Side-chain replacements in a nanobody designed against an SseB N-terminal domain-containing protein

The target was an SseB protein N-terminal domain-containing protein from Actinomycetes, possibly represented by a single domain.

Target sequence: MNLAELVDRTSVDTLDHLERQTTIPVVDGLQAQGDLIVIPLSMTGLPVGETANREVPPEGVHLIAGANGRNPHVLVADPHTCRWAPGEFYLALVENTGPVYLLHPEHGGTGIAPGRWIVRRQFDATGPVAD

Starting nanobody (VHH) sequence: EVQLVESGGGVVQPGGSLRLSCAASGFTLSSENRYWYRQAAGIERELIAAIAKNGKTYYVDSVKGRFTISRDNSENTMYLQMNSLRAEDTGLYYCARDNFSGRGESVDDLYIWGQGTLVTVSS

Structure prediction before any mutation:
Amino acid sequence: MNLAELVDRTSVDTLDHLERQTTIPVVDGLQAQGDLIVIPLSMTGLPVGETANREVPPEGVHLIAGANGRNPHVLVADPHTCRWAPGEFYLALVENTGPVYLLHPEHGGTGIAPGRWIVRRQFDATGPVAD
Amino acid sequence: EVQLVESGGGVVQPGGSLRLSCAASGFTLSSENRYWYRQAAGIERELIAAIAKNGKTYYVDSVKGRFTISRDNSENTMYLQMNSLRAEDTGLYYCARDNFSGRGESVDDLYIWGQGTLVTVSS
């Protein structure tokens, strides 16, 4: 899957300098995209009994809407390849049997290998600029 | 800059109790996940307890029912009440929070760590 395909599915525009036609790499491990961090569930020590019971719709799931409402982080998956759920210690628990993608207007796309993952955010301060 | 300072460690007999504190300073958002890790000699740090920004708690099985994590209303100080202590609870205890600028190769780079406080449980 490339960035142009993600944009088409989600209707989320990306910055013009981002390469749209190159296949997005799929990473099997710890990775970050902007303010999101994708962590293998086994690496966290968190219990594996959490239930990922939500489907990812064709247009994706907005995990973060962004500061101005136009800068979302969007989870994108092929039908029936991904289940997810929000949680108290993470933004999303993600269980996928095929590649899934995080799309962001400024950071482009990154791929997540099949597995069990948590997605966390580092939240910016509302006072002085984030540390 | 964010700093975390643990205190309250010491020497205690088996079956005894200790209360650890984690004072935070320099942060710009008060409602974040907080964690307690411990490290016994010769092994990696292990997560033992966590408190989410909404107050929900998590404990590993080995401490569940004996340890209680809490935070005060200011959200600048977190506590770990440790009861019914055992010899295997001996180790360095670290508090942690998420690191905004971490992009390391391990989960340890995703956190801001305190310096640790030593707990020794000896007969």
């Amino acid at each position: 899957m490339n960035l142009a395909e993600l944009v088409d599915r989600t209707s989320v525009d990306t910055l013009d300098h981002l390469e749209r036609q190159t296949t997005i790499p799929v990473v099997d491990g710890l990775q970050a995209q902007g303010d999101l961090i994708v962590i293998p569930l086994s690496m966290t020590g968190l219990p594996v009994g959490e239930t990922a019971n939500r489907e990812v719709p064709p247009e994706g799931v907005h995990l973060i809407a962004g500061a101005n409402g136009r800068n979302p982080h969007v989870l994108v998956a092929d039908p029936h390849t991904c289940r997810w759920a929000p949680g108290e210690f993470y933004l999303a628990l993600v269980e996928n049997t095929g590649p899934v993608y995080l799309l962001h207007p400024e950071h482009g796309g990154t791929g997540i290998a099949p597995g069990r993952w948590i997605v966390r955010r580092q939240f910016d301060a509302t006072g002085p600029v984030a540390d | 800059e964010v700093q975390l300072v643990e205190s309250g460690g010491g020497v205690v007999q088996p079956g005894g109790s200790l209360r650890l504190s984690c004072a935070a300073s320099g942060f710009t958002l008060s409602s974040e996940n907080r964690y307690w890790y411990r490290q016994a000699a010769g092994i990696e740090r292990e997560l033992i307890a966590a408190i989410a920004k909404n107050g929900k708690t998590y404990y590993v099985d080995s401490v569940k029912g004996r340890f209680t994590i809490s935070r005060d209303n200011s959200e600048n100080t977190m506590y770990l009440q440790m009861n019914s202590l055992r010899a295997e609870d001996t180790g360095l205890y670290y508090c942690a929070r998420d690191n905004f600028s971490g992009r390391g190769e391990s989960v340890d780079d995703l956190y801001i760590w305190g310096q640790g406080t030593l707990v020794t449980v000896s007969s």

The target site comprised strand residues Ile37, Ile39, Arg120 and Arg121, helical Met43 and Thr44, and loop residues Leu30, Gly45 to Pro47, Glu88, Phe89 and Gln122 to Asp124.

All structures were computed, and every statement about binding was inferred from them without measurement. Each design was made from, and compared with, the best so far, termed the reference. Numbering ran sequentially along each chain and followed no antibody scheme.

Design 1. Binder alanine 52, in CDR2, was changed to lysine. The starting nanobody could not be placed reliably on the target, so its contacts were unknown. Predicted binding by the variant trailed that of the reference. It too lacked a dependable pose, leaving the decline unexplained, and Ala52 was kept.

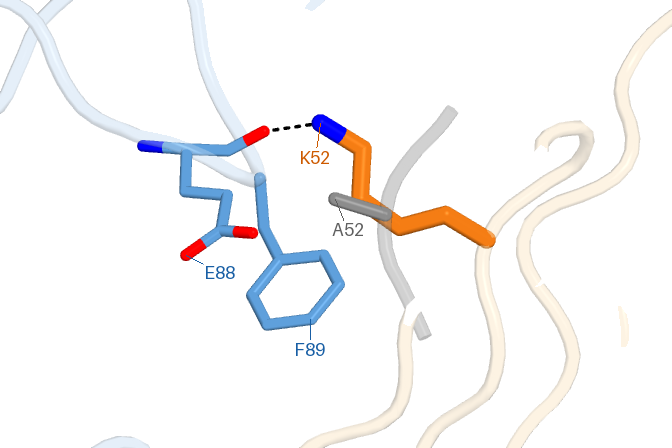
Alanine 52 (gray) to lysine (orange), with target Glu88 and Phe89 (blue). Dashes in these pictures mark polar contacts in a single prediction; a bond that most other predictions lack is treated as absent in the text.

Design 2. Binder arginine 103, in CDR3 and without assignable contacts, was changed to serine. Against the target, the variant was predicted to perform on par with the reference. Removing the long cationic side chain left the placement uncertain, and Arg103 was retained.

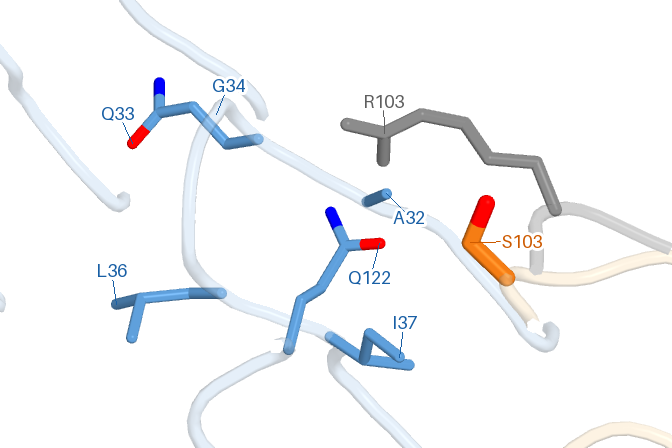
Arginine 103 to serine, with target residues including Gln33, Ile37 and Gln122.

Design 3. Binder tyrosine 58, in CDR2 and also without known partners, was changed to phenylalanine. The variant showed essentially unchanged computed binding. With the pose still unresolved, the role of the hydroxyl could not be judged, and the reference stood.

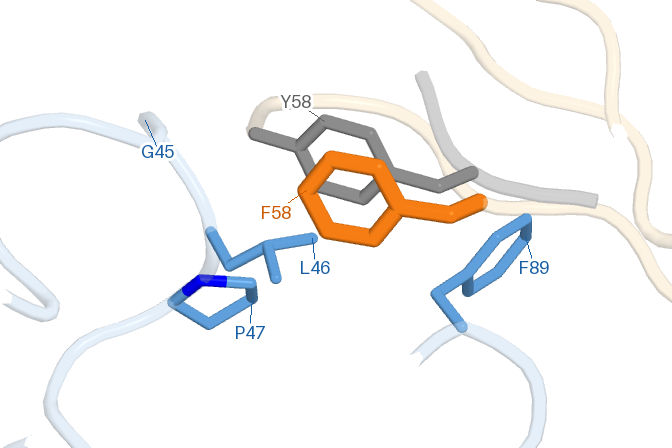
Tyrosine 58 to phenylalanine, with target Gly45, Leu46, Pro47 and Phe89.

Design 4. Binder alanine 50, a CDR2 residue of undetermined contacts, was changed to methionine. Modelled binding fell short of that of the reference. No reliable complex emerged to explain the cost of the longer side chain, and Ala50 was kept.

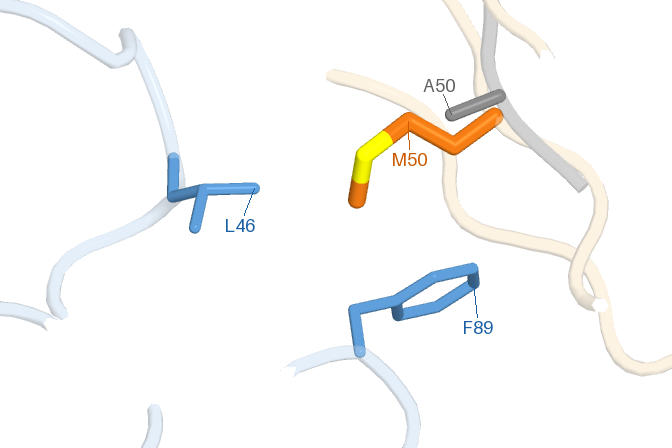
Alanine 50 to methionine, with target Leu46 and Phe89.

Design 5. Binder glycine 104, in CDR3 and likewise without assignable contacts, was changed to valine. The variant was predicted to perform far better than the reference and replaced it. The nanobody now adopted a well-defined pose, in which Val104 rested against target Ile37 and Gln122 and hydrogen-bonded to Gln122 through its backbone. Valine probably supplied a nonpolar partner for Ile37 while restricting a loop that glycine had left flexible.

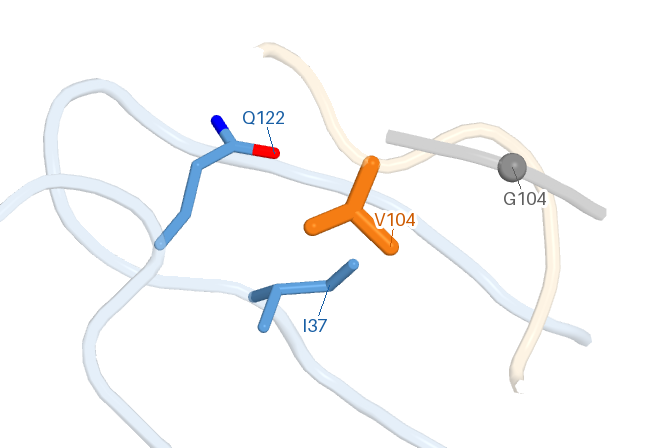
Glycine 104 to valine, with target Ile37 and Gln122 and the earlier binder superimposed on the new pose.

Design 6. In the binder's CDR1, asparagine 33 was changed to isoleucine and tyrosine 35 to phenylalanine. Both original residues lay against target Phe89. The variant showed much poorer predicted binding and was set aside. It no longer had a defined pose. Each replacement removed a polar group that may have helped organize this region, but their effects were not separated.

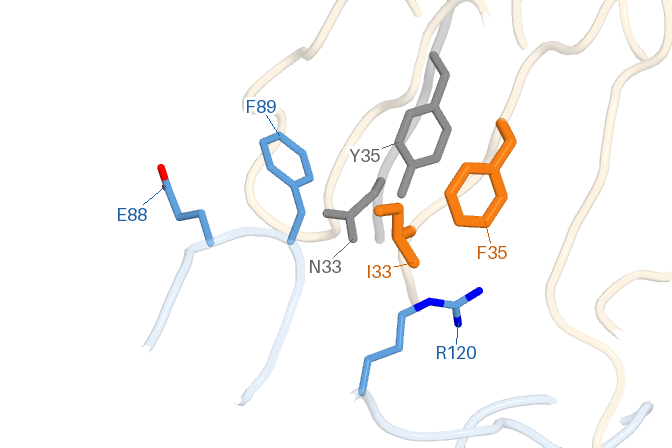
Asparagine 33 to isoleucine and tyrosine 35 to phenylalanine, with target Glu88, Phe89 and Arg120.

Design 7. Binder leucine 110, in CDR3, was changed to arginine. The leucine had contacted target Ile39 and Arg120, with a hydrogen bond from its backbone to Arg120. Computed binding lagged far behind that of the reference, and Leu110 was kept. The placement became uncertain, plausibly because arginine disrupted nonpolar packing and brought a like charge beside target Arg120.

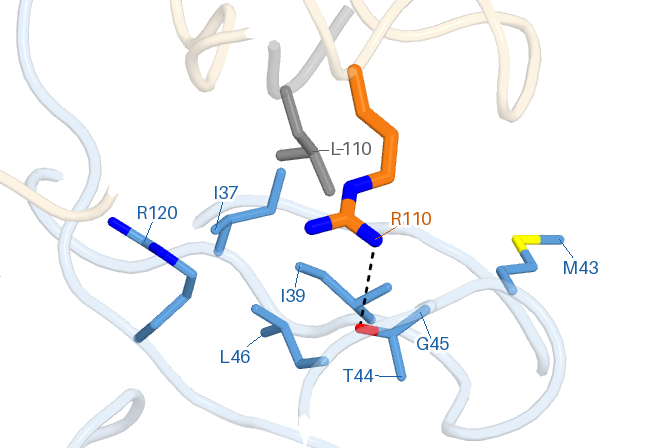
Leucine 110 to arginine, with target residues including Ile37, Ile39, Met43 and Arg120.

Design 8. Binder tyrosine 58, which in the reference pose leaned on target Pro47 and Phe89, was changed to valine. The variant was predicted to outperform the reference and was carried forward. Val58 kept both partners, and binder Asn54 gained contact with target Glu88. A compact nonpolar side chain may have let CDR2 settle more closely than an aromatic ring allowed.

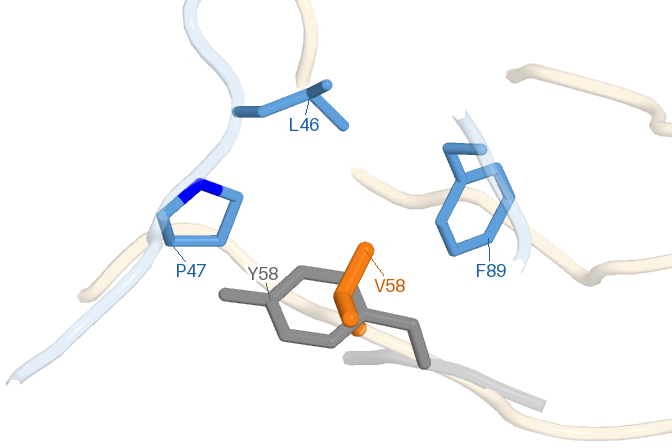
Tyrosine 58 to valine, with target Leu46, Pro47 and Phe89.

Design 9. Binder lysine 56, a CDR2 residue lying against target Glu88, was changed to threonine. The variant showed about the same modelled binding, and Lys56 was retained. Thr56 still touched Glu88, while binder Val104 gained target Leu30 and binder Phe100 lost target Arg120. A positive charge at position 56 therefore appeared dispensable.

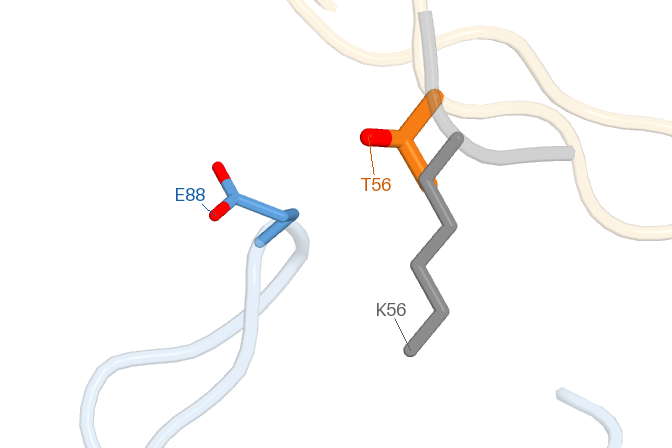
Lysine 56 to threonine, with target Glu88.

Design 10. Binder asparagine 33 was changed to leucine. The asparagine had touched target Phe89 and hydrogen-bonded to the backbone of target Glu88. Predicted binding trailed that of the reference, which stood. Leu33 made no persistent contact, and binder Phe100 lost its packing with target Arg120 and Arg121 and its backbone hydrogen bond with Asp124. The asparagine amide, whose hydrogen bond leucine could not reproduce, probably helped position the wider interface.

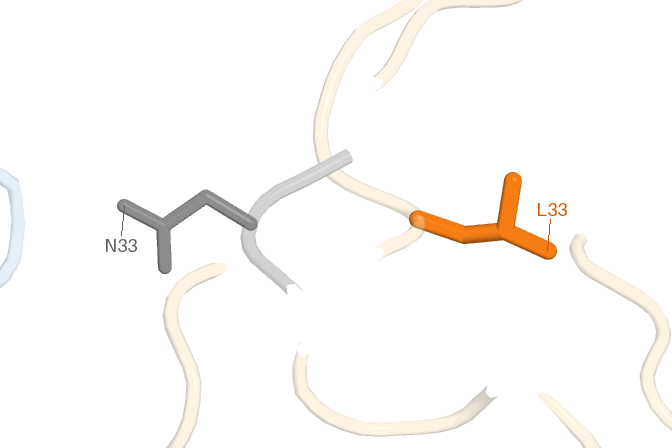
Asparagine 33 to leucine, with the earlier binder superimposed on the new pose and no target residue near enough to draw.

Design 11. Binder alanine 50, which sat against target Phe89, was changed to valine. Against the target, the variant was predicted to perform worse than the reference and was dropped. Val50 still met Phe89, but the pose moved. Binder Asn33 lost its hydrogen bond to target Glu88, and binder Tyr35 and Ala52 parted from Phe89 and Glu88, respectively. New CDR3 contacts with target Leu30, Arg120 and Gln122 did not compensate. Together with the methionine result, this suggested little spare room at position 50.

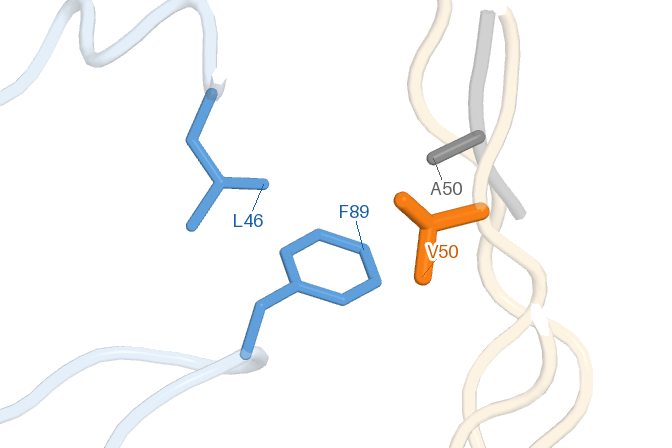
Alanine 50 to valine, with target Leu46 and Phe89.

Design 12. Binder tyrosine 35 was changed to valine and phenylalanine 100, in CDR3, to leucine. Tyr35 had touched target Phe89, while Phe100 had spanned target Arg120, Arg121, Phe123 and Asp124, sharing a backbone hydrogen bond with Asp124. The variant showed far poorer computed binding and was not kept. Val35 made no lasting contact, and binder Asn33 lost its bond to target Glu88. Leu100 lay against target Gln122, Phe123 and Asp124, its backbone now bonded to Phe123. The smaller side chains probably lacked the reach of the rings, although neither replacement was tested alone.

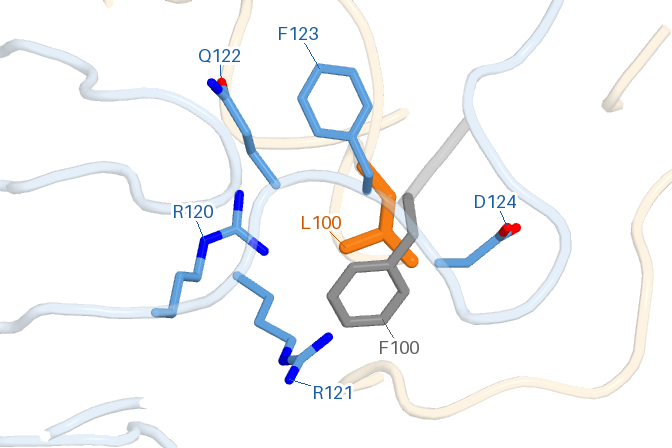
Phenylalanine 100 to leucine, with target Arg120 through Asp124.

Design 13. Binder valine 58, in contact with target Pro47 and Phe89, was changed to phenylalanine. Modelled binding fell below that of the reference, and Val58 remained. Phe58 reached the same partners, but binder Asn54 lost target Glu88. As with tyrosine, the ring seemed to fit less well than valine, pointing to bulk more than to the hydroxyl.

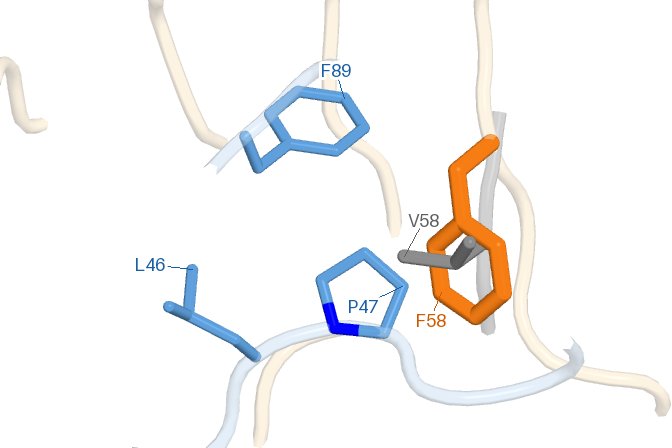
Valine 58 to phenylalanine, with target Leu46, Pro47 and Phe89.

Design 14. Binder alanine 50 was changed to asparagine and arginine 103 to leucine. Ala50 had abutted target Phe89, whereas Arg103 had only grazed target Gln122 and Phe123. The variant was predicted to perform far worse than the reference and was discarded. No reliable pose remained. Crowding at position 50 would have matched the earlier results there, but a contribution from Leu103 could not be excluded.

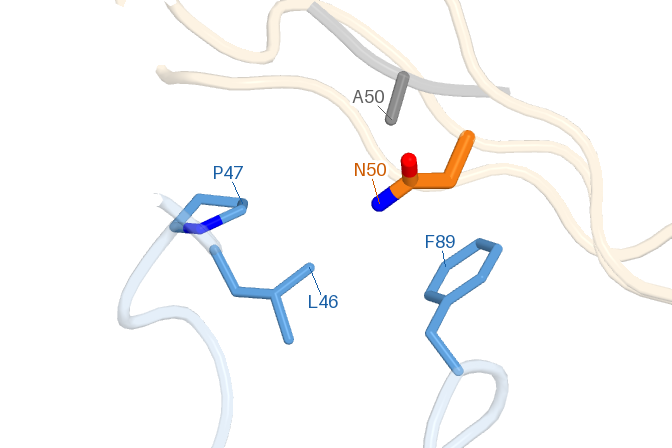
Alanine 50 to asparagine, with target Leu46, Pro47 and Phe89.

Design 15. Binder arginine 34, in CDR1, was changed to methionine and tyrosine 59, in CDR2, to tryptophan. Arg34 had made no consistent target contact, and Tyr59 had only brushed target Pro47. The variant showed better predicted binding and became the reference. Met34 and Trp59 engaged the target no more than their predecessors had. Binder Asn54 lost target Glu88, and binder Phe100 lost its backbone bond with target Asp124. The contacts did not explain the gain, and neither replacement could be credited alone.

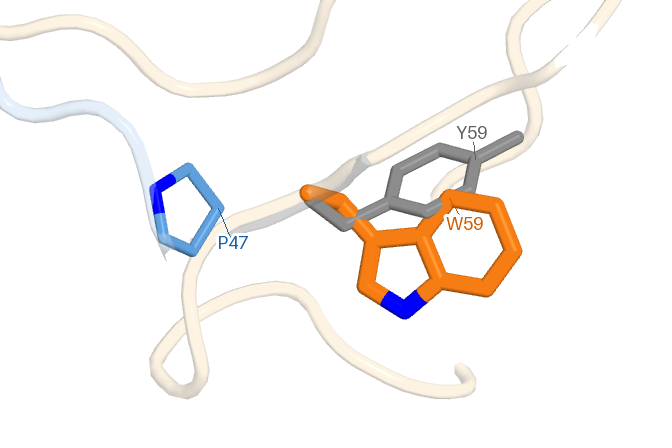
Tyrosine 59 to tryptophan, with target Pro47.

The best design overall was design 15, which carried Met34, Val58, Trp59 and Val104. Its interface was modelled with confidence, and its predicted binding far surpassed that of the starting nanobody.

Final sequence: EVQLVESGGGVVQPGGSLRLSCAASGFTLSSENMYWYRQAAGIERELIAAIAKNGKTVWVDSVKGRFTISRDNSENTMYLQMNSLRAEDTGLYYCARDNFSGRVESVDDLYIWGQGTLVTVSS

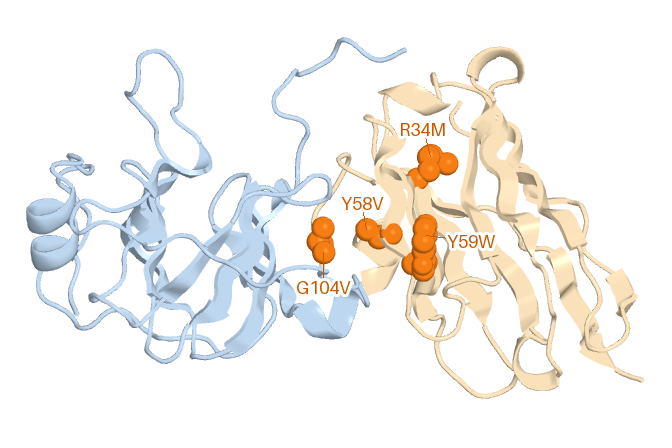
The final complex, with the target in pale blue, the binder in pale orange and the side chains differing from the start as orange spheres.

The predictions favored a binder that engaged two parts of this target. In CDR3, they favored nonpolar side chains, with Val104 against target Ile37 and Leu110 against Ile39 and Arg120. Aromatic Phe100 covered much of the target's Arg120 to Asp124 segment, although it was replaced only in combination. Binder Asp98 formed a salt bridge with target Arg120, Val107 met target Met43, and framework Leu47 met target Gly45 and Leu46, but these positions were not varied.

Around target Pro47, Glu88 and Phe89, the predictions favored a hydrogen-bonding Asn33, a small Ala50 and a compact nonpolar Val58 on the binder, with less direct support for Tyr35 and Ala52. Position 56 accepted lysine or threonine, and Met34 and Trp59 were favored as a pair. The predictions disfavored glycine at 104, arginine at 110, lysine at 52, an aliphatic residue at 33, added bulk at 50 and an aromatic ring at 58.